# Side-chain replacements in a nanobody against NusB

A phenylalanine on a helix of the target, with a methionine and a lysine beside it, gave this binding site its landmark. The target was NusB, a transcription antitermination protein from Gammaproteobacteria, and the binder was a nanobody.

The target sequence: MVVARRQARRCAVQAIYQWQLTGDEPRIIQEQFKTRDGYRGCDETYFRRLLDGVAEHAEALDTALAPHLDRPPAELDQVERAILRLTGFELLHCVDVPWRAAVNEAVELAKMFGASESHRYINTVLDALARLARPDELGPRRTPPARAAGPALDDAAPVATDTPDEDD

The starting nanobody: QVQLVESGGGLVQAGGSLRLSCAASGFIFAIYIMAWYRQAPGKQRELVAAISPFDPPKYADFVKGRFTISRGNAKNTVYLQMNSLSVEDTAVYYCATRLMVANLGSYDWWGQGTQVTVSS

A model of the two together, with the target as the first chain:
């Protein structure tokens, strides 16, 4: 059951990527993917739900993601855009999927298909979106506190107001 | 229905050359990654070469400049030119395709394979 949905997400990210590049009808892509090696282990209903949902809601998904991106949605790498749209759809529309599971699976997709640092970017963006989409489900933010009293002085400052580029 | 049909295999003497072809249909060839794999008896299937629509071709280390992968989008065909063949190149050669580069994992559609036999 968890394995079958994990396989459905792997199918869906690739199907969404093809949809982004071609504009083919989702049904045509779904029929092509039925012949894919390993498809029998896929939750087919969930795969269709993900592809159809992203195709139907793509503009709204991009709008919801945009405040958390470092560039316009249209300038994203197409693999990253597909992962963000897939998990954005899960966070906003799939209430039966826990937010942590959705974000963790997105990170795994980014490790599998994305560039070597994509998973960090994906995690940052989706954590921010989850806090808006699932406020009742989230606990306290898990950012390590900056409790290191690195002395340096003094460090430097400790202590002064830092610029973003010069944060330690 | 996705189809990958390999051809061009056969028997060749060491030092010789072969050109494999893989005719593809049932998908938008131009956006897919095409690859050649091989499997010798008793060994695991291994990547030989891959060609992406977006990146330069990639080759396994054992190729050592002897093989060239290329694609003809107008003919929906991928090729493997194999030169300086040795007995260690004897294997069934498979055409495979996938949509996205993956750090781990196999290709999603496979051909039936074509036998390459290199005699000493």
């Amino acid at each position: 059951m968890v394995v079958a949905r994990r396989q459905a997400r792997r199918c869906a990210v690739q199907a969404i990527y093809q949809w982004q590049l071609t504009g083919d009808e989702p049904r045509i892509i779904q029929e092509q993917f039925k012949t894919r090696d390993g498809y029998r282990g896929c939750d087919e209903t969930y795969f269709r739900r993900l592809l159809d949902g992203v195709a139907e809601h793509a503009e709204a998904l991009d709008t919801a993601l945009a405040p958390h991106l470092d560039r316009p949605p249209a300038e994203l790498d197409q693999v990253e855009r597909a992962i963000l749209r897939l998990t954005g759809f899960e966070l906003l529309h799939c209430v039966d999927v826990p937010w942590r599971a959705a974000v963790n699976e997105a990170v795994e997709l980014a490790k599998m298909f994305g560039a070597s640092e994509s998973h960090r970017y994906i995690n940052t963006v989706l954590d921010a979106l989850a806090r808006l989409a699932r406020p009742d489900e989230l606990g306290p933010r898990r950012t390590p506190p900056a409790r290191a009293a690195g002395p340096a002085l003094d460090d430097a400052a400790p202590v002064a107001t830092d610029t973003p580029d010069e944060d330690d | 229905q996705v189809q990958l049909v390999e051809s061009g295999g056969g028997l060749v003497q060491a030092g010789g050359s072969l050109r494999l072809s893989c005719a593809a249909s049932g998908f938008i060839f131009a956006i897919y990654i095409m690859a050649w794999y091989r499997q010798a008896p008793g060994k695991q299937r291994e990547l030989v070469a891959a060609i992406s629509p977006f990146d330069p071709p990639k080759y396994a280390d054992f190729v050592k400049g002897r093989f060239t992968i290329s694609r003809g989008n107008a003919k929906n065909t991928v090729y493997l030119q194999m030169n300086s063949l040795s007995v260690e190149d004897t294997a069934v050669y498979y055409c495979a395709t996938r949509l996205m580069v993956a750090n781990l994992g196999s290709y999603d559609w496979w051909g039936q394979g074509t036998q390459v036999t290199v005699s000493s």

Every structure and every effect on binding described here was computed, and none was measured. Residues were numbered sequentially along each chain, without an antibody numbering scheme.

In the starting model, the nanobody's CDR3 loop stretched from that phenylalanine, target F113, across Q14 and Y17 to the target loop carrying R36 and D37. CDR1 lay against target Q18, L21 and T22. Each design was built from, and compared with, the best one so far, which was called the working design.

## I31→L

The design with I31→L in CDR1 had a strongly negative predicted effect. Isoleucine had rested against target L21, whereas the leucine variant could not be placed reliably on NusB. The two side chains differ only in branching, so shape probably mattered here.

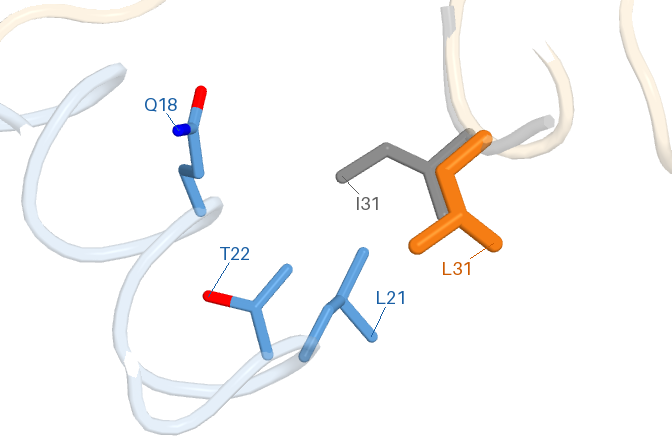
I31→L overlaid on the earlier pose, with the old side chain gray, the new one orange, and target Q18, L21 and T22 blue. These views use one predicted model apiece and draw its polar contacts as dashes; the discussion ignores those that don't recur across predictions.

## M100→G

For M100→G in CDR3, the predicted effect was large and negative. Methionine had reached among target Q14, Y17, V79 and F113, and without it no dependable complex emerged. Glycine presumably left that space empty and loosened the loop as well.

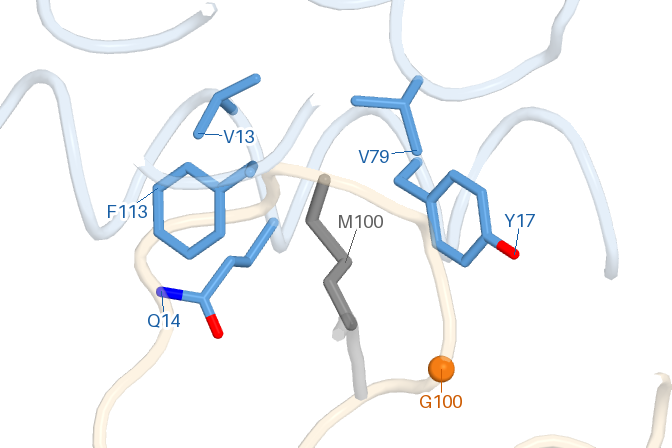
M100→G on the earlier pose, among target V13, Q14, Y17, V79 and F113.

## A102→V and N103→T

Together, the CDR3 replacements A102→V and N103→T were predicted to be strongly negative. A102 had touched target F113, while N103 had hydrogen-bonded to the backbone of target K111 and M112. The variant's position was uncertain. Both new residues branch close to the main chain and may have crowded this stretch, but neither could be blamed alone.

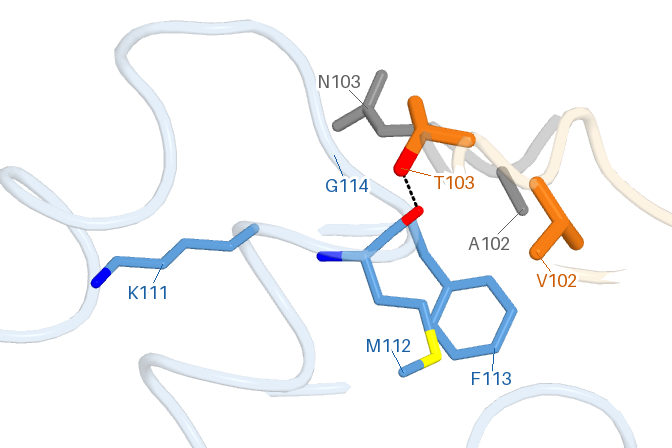
A102→V and N103→T beside target K111, M112, F113 and G114.

## D108→T

Replacement D108→T, further along CDR3, had a sharply negative predicted effect. Aspartate had formed a salt bridge with target R36 and a main-chain hydrogen bond with target D37. The threonine design found no convincing position, plausibly because a neutral side chain could not supply the charge pairing.

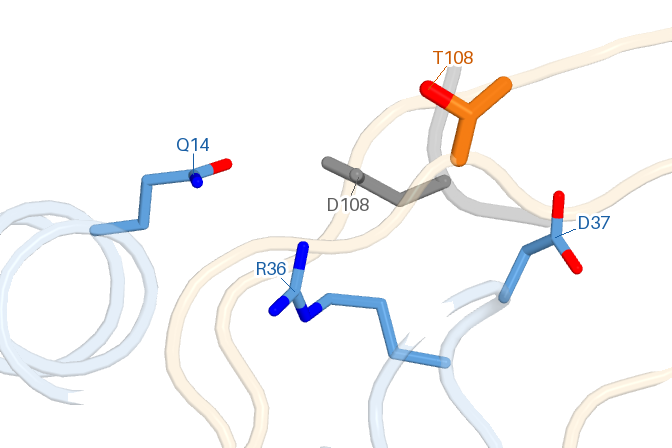
D108→T superimposed on the earlier pose, near target Q14, R36 and D37.

## A102→F

With A102→F, the predicted effect was heavily negative. The small alanine had sat directly against target F113. Aromatic rings can stack when they have room, but no trustworthy complex was obtained, suggesting that this position offered too little.

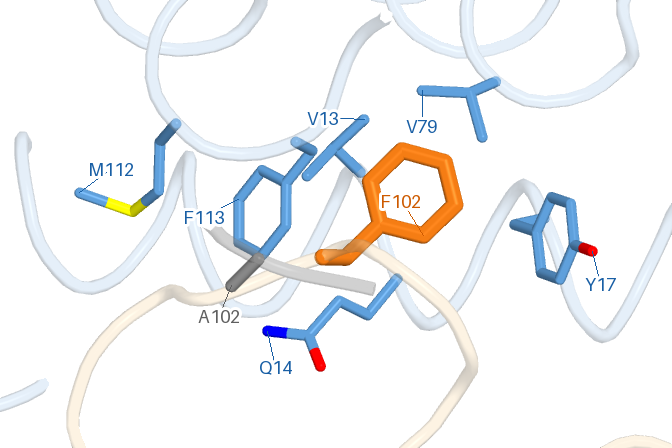
A102→F on the earlier pose, with target Y17, V79, M112 and F113 among the residues drawn.

## I28→L and R98→Y

The design pairing I28→L in CDR1 with R98→Y in CDR3 came out strongly negative in prediction. I28 had leaned on target T22, while R98 had made no consistent contact with NusB. The variant had no well-defined placement. Losing the arginine might have altered the loop's own shape, though the replacements could not be separated.

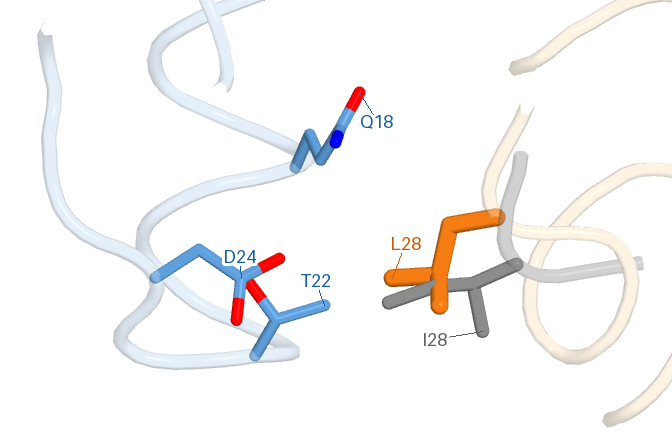
I28→L near target Q18, T22 and D24.

## V101→Y and D108→W

Putting V101→Y and D108→W into CDR3 gave a large negative predicted effect. V101 had only grazed target M112 and F113, whereas D108 had paired with target R36. No reliable arrangement remained. The lost charge was a plausible cause, as with threonine, but added bulk at either position could also have contributed.

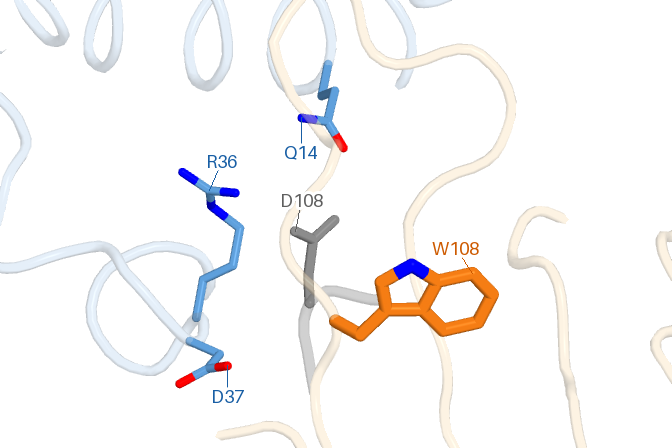
D108→W overlaid on the earlier pose beside target Q14, R36 and D37.

## M100→F

The predicted effect of M100→F was strongly negative. Methionine's fit between target Q14, Y17, V79 and F113 gave way to an uncertain complex. Phenylalanine kept the hydrophobic character, so, taken with the glycine result, this suggested a space best filled by a slender, flexible chain.

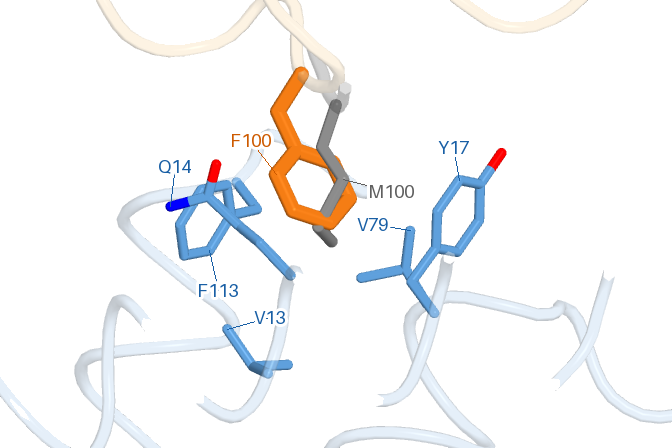
M100→F surrounded by target V13, Q14, Y17, V79 and F113.

## I31→N

In the design carrying I31→N, the predicted effect was steeply negative. Isoleucine had met target L21 with a hydrocarbon surface, and the polar amide yielded no credible placement. Since leucine had also fared badly, the position seemed to need isoleucine's shape as well as its nonpolar character.

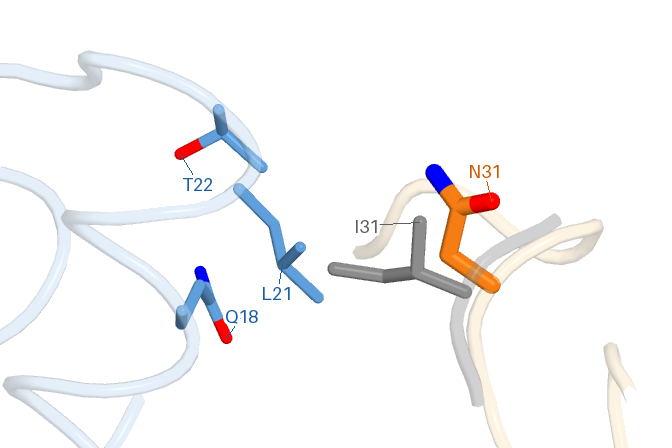
I31→N on the earlier pose, facing target Q18, L21 and T22.

## A102→S

Replacement A102→S had a strongly positive predicted effect, and it entered the working design. Serine lay against target F113 as alanine had. Elsewhere, binder F27 gained contact with target Q32 and binder N103 with target M112, while framework residue W110 lost its contact with target D37.

Serine was presumably small enough to fit where phenylalanine had not. Its hydroxyl showed no hydrogen bond to NusB, however, so the local contacts did not explain the size of the gain.

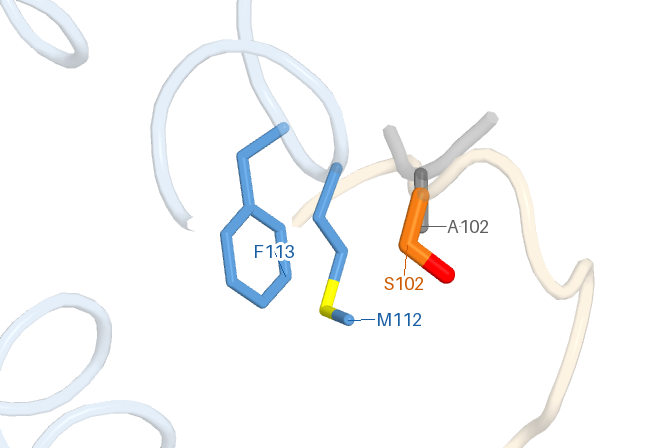
A102→S next to target M112 and F113.

## Y32→R and M100→L

Combining Y32→R in CDR1 with M100→L in CDR3 was strongly negative in prediction. Tyrosine had hydrogen-bonded to target Q18 and Q32, and methionine had filled the space by target Y17 and V79. The variant could not be positioned with confidence. Either the new charge or the shorter, branched leucine could have been responsible.

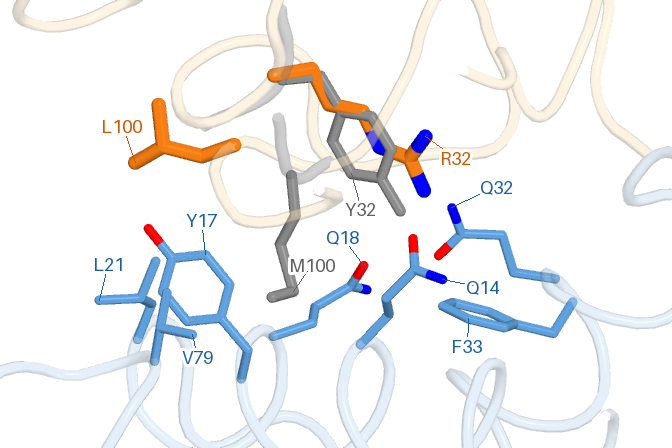
Y32→R and M100→L on the earlier pose, with target residues including Y17, Q18, Q32 and V79.

## V101→T and S102→W

For V101→T with S102→W, the predicted effect was large and negative. Valine had made only glancing contact with target M112 and F113, and serine had nestled against F113. No secure placement followed. An oversized residue at 102 would have matched the phenylalanine result, although a contribution from threonine could not be excluded.

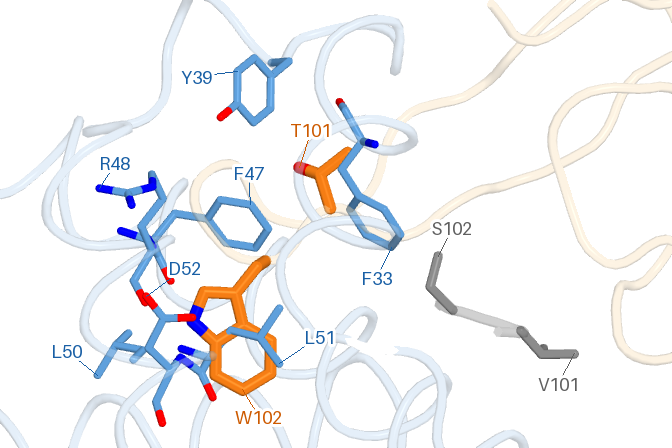
V101→T and S102→W overlaid on the earlier pose, with target residues including F33, Y39, F47 and L51.

## F54→S and N103→R

The design with F54→S in CDR2 and N103→R in CDR3 had a positive predicted effect, and both replacements were carried forward. F54 had just brushed target Y17, and serine made no lasting contact. R103 preserved the hydrogen bonds to the backbone of target K111 and M112, stayed against M112, and added packing against K111 and D168.

Arginine's longer reach may have helped. But D168 was the last residue of an acidic, probably mobile tail, and neither replacement was tried alone.

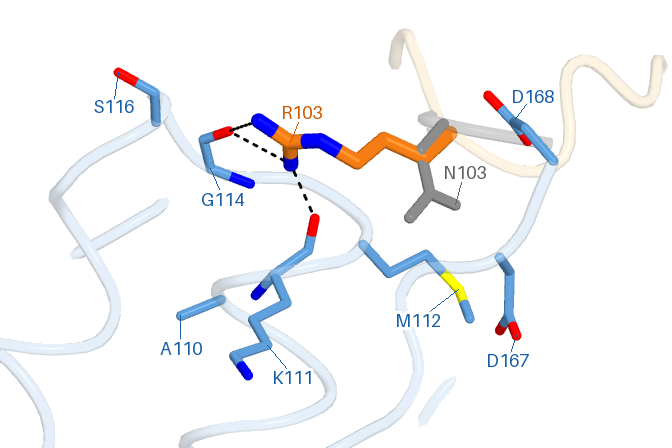
N103→R with target residues including K111, M112, D167 and D168.

## D108→L and W109→Y

Replacements D108→L and W109→Y, at the end of CDR3, were predicted to be sharply negative. Aspartate had held the salt bridge to target R36. Tryptophan had spread over target Q32, F33, T35 and R36 and hydrogen-bonded to T35. The variant lacked a dependable pose, perhaps through the lost charge, the smaller ring, or both.

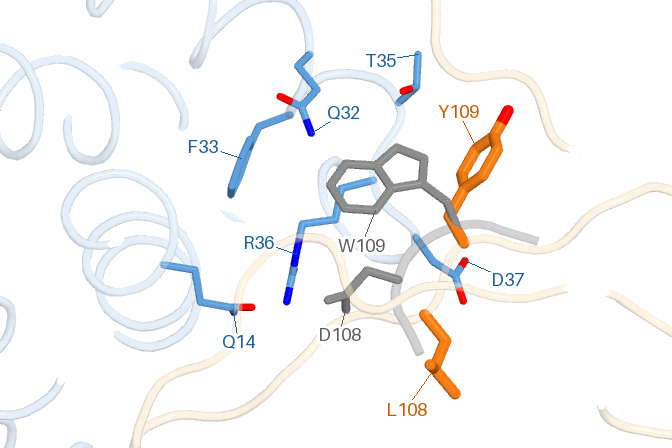
D108→L and W109→Y on the earlier pose, near target Q32, F33, T35, R36 and D37.

## Y32→F

With Y32→F, the predicted effect was strongly negative. Tyrosine had rested on target Q18 and hydrogen-bonded to Q18 and Q32. Phenylalanine kept the ring and dropped only the hydroxyl, yet the complex became uncertain, which pointed to that group's hydrogen bonding as important.

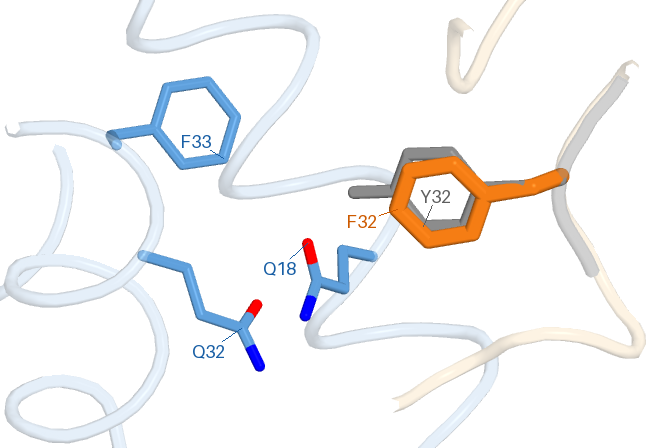
Y32→F beside target Q18, Q32 and F33.

## I28→T

The predicted effect of I28→T was positive, and threonine joined the working design. Isoleucine's packing against target T22 was exchanged for a hydrogen bond to target D24. Binder I31 also gained contact with target Q18. Binder V2 lost its contact with target Q32, binder Y32 its hydrogen bond to the same residue, and binder W109 its contact with target F33. Threonine, branched like isoleucine but bearing a hydroxyl, apparently suited a position beside a carboxylate.

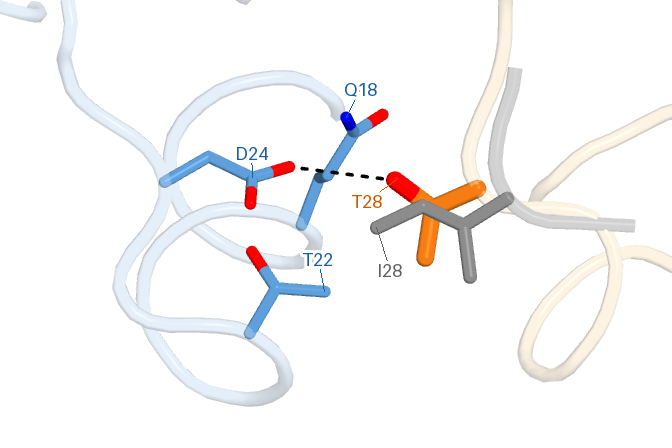
I28→T alongside target Q18, T22 and D24.

## I28→T, F54→S, A102→S and N103→R together

The best design overall carried these four replacements. It ranked far above the start, and its interface was predicted with confidence.

Its sequence: QVQLVESGGGLVQAGGSLRLSCAASGFTFAIYIMAWYRQAPGKQRELVAAISPSDPPKYADFVKGRFTISRGNAKNTVYLQMNSLSVEDTAVYYCATRLMVSRLGSYDWWGQGTQVTVSS

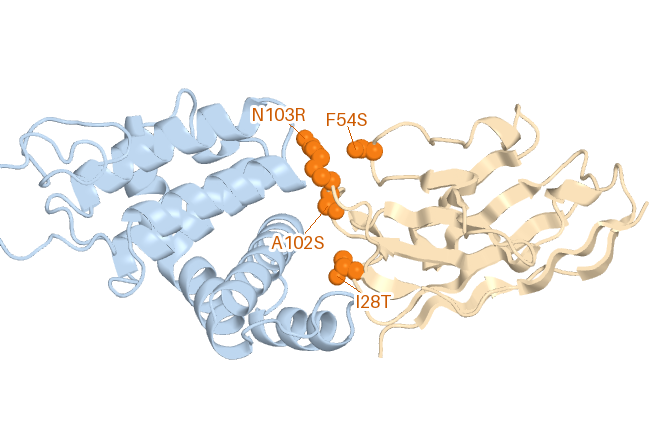
The final complex, with NusB pale blue, the nanobody pale orange, and side chains differing from the start as orange spheres.

## What NusB asked of a binder

At the centre, the predictions favored closely fitted nonpolar side chains: isoleucine at binder position 31 against target L21, and methionine at 100 among target Q14, Y17, V79 and F113. Binder L99 packed alongside but was never varied. Next to target F113, position 102 was best kept small, with serine preferred over alanine.

Around that centre, they favored specific polar partners: threonine at 28 for target D24, tyrosine at 32 for target Q18, and aspartate at 108 for target R36. Arginine at 103 bonded to the backbone of target K111 and M112, and tryptophan at 109 covered target T35 and R36, though both positions were changed only in pairs.

The predictions disfavored bulk at 102, removing the hydroxyl at 32 or the charge at 108, and reshaping positions 31 or 100, even with another hydrophobic residue.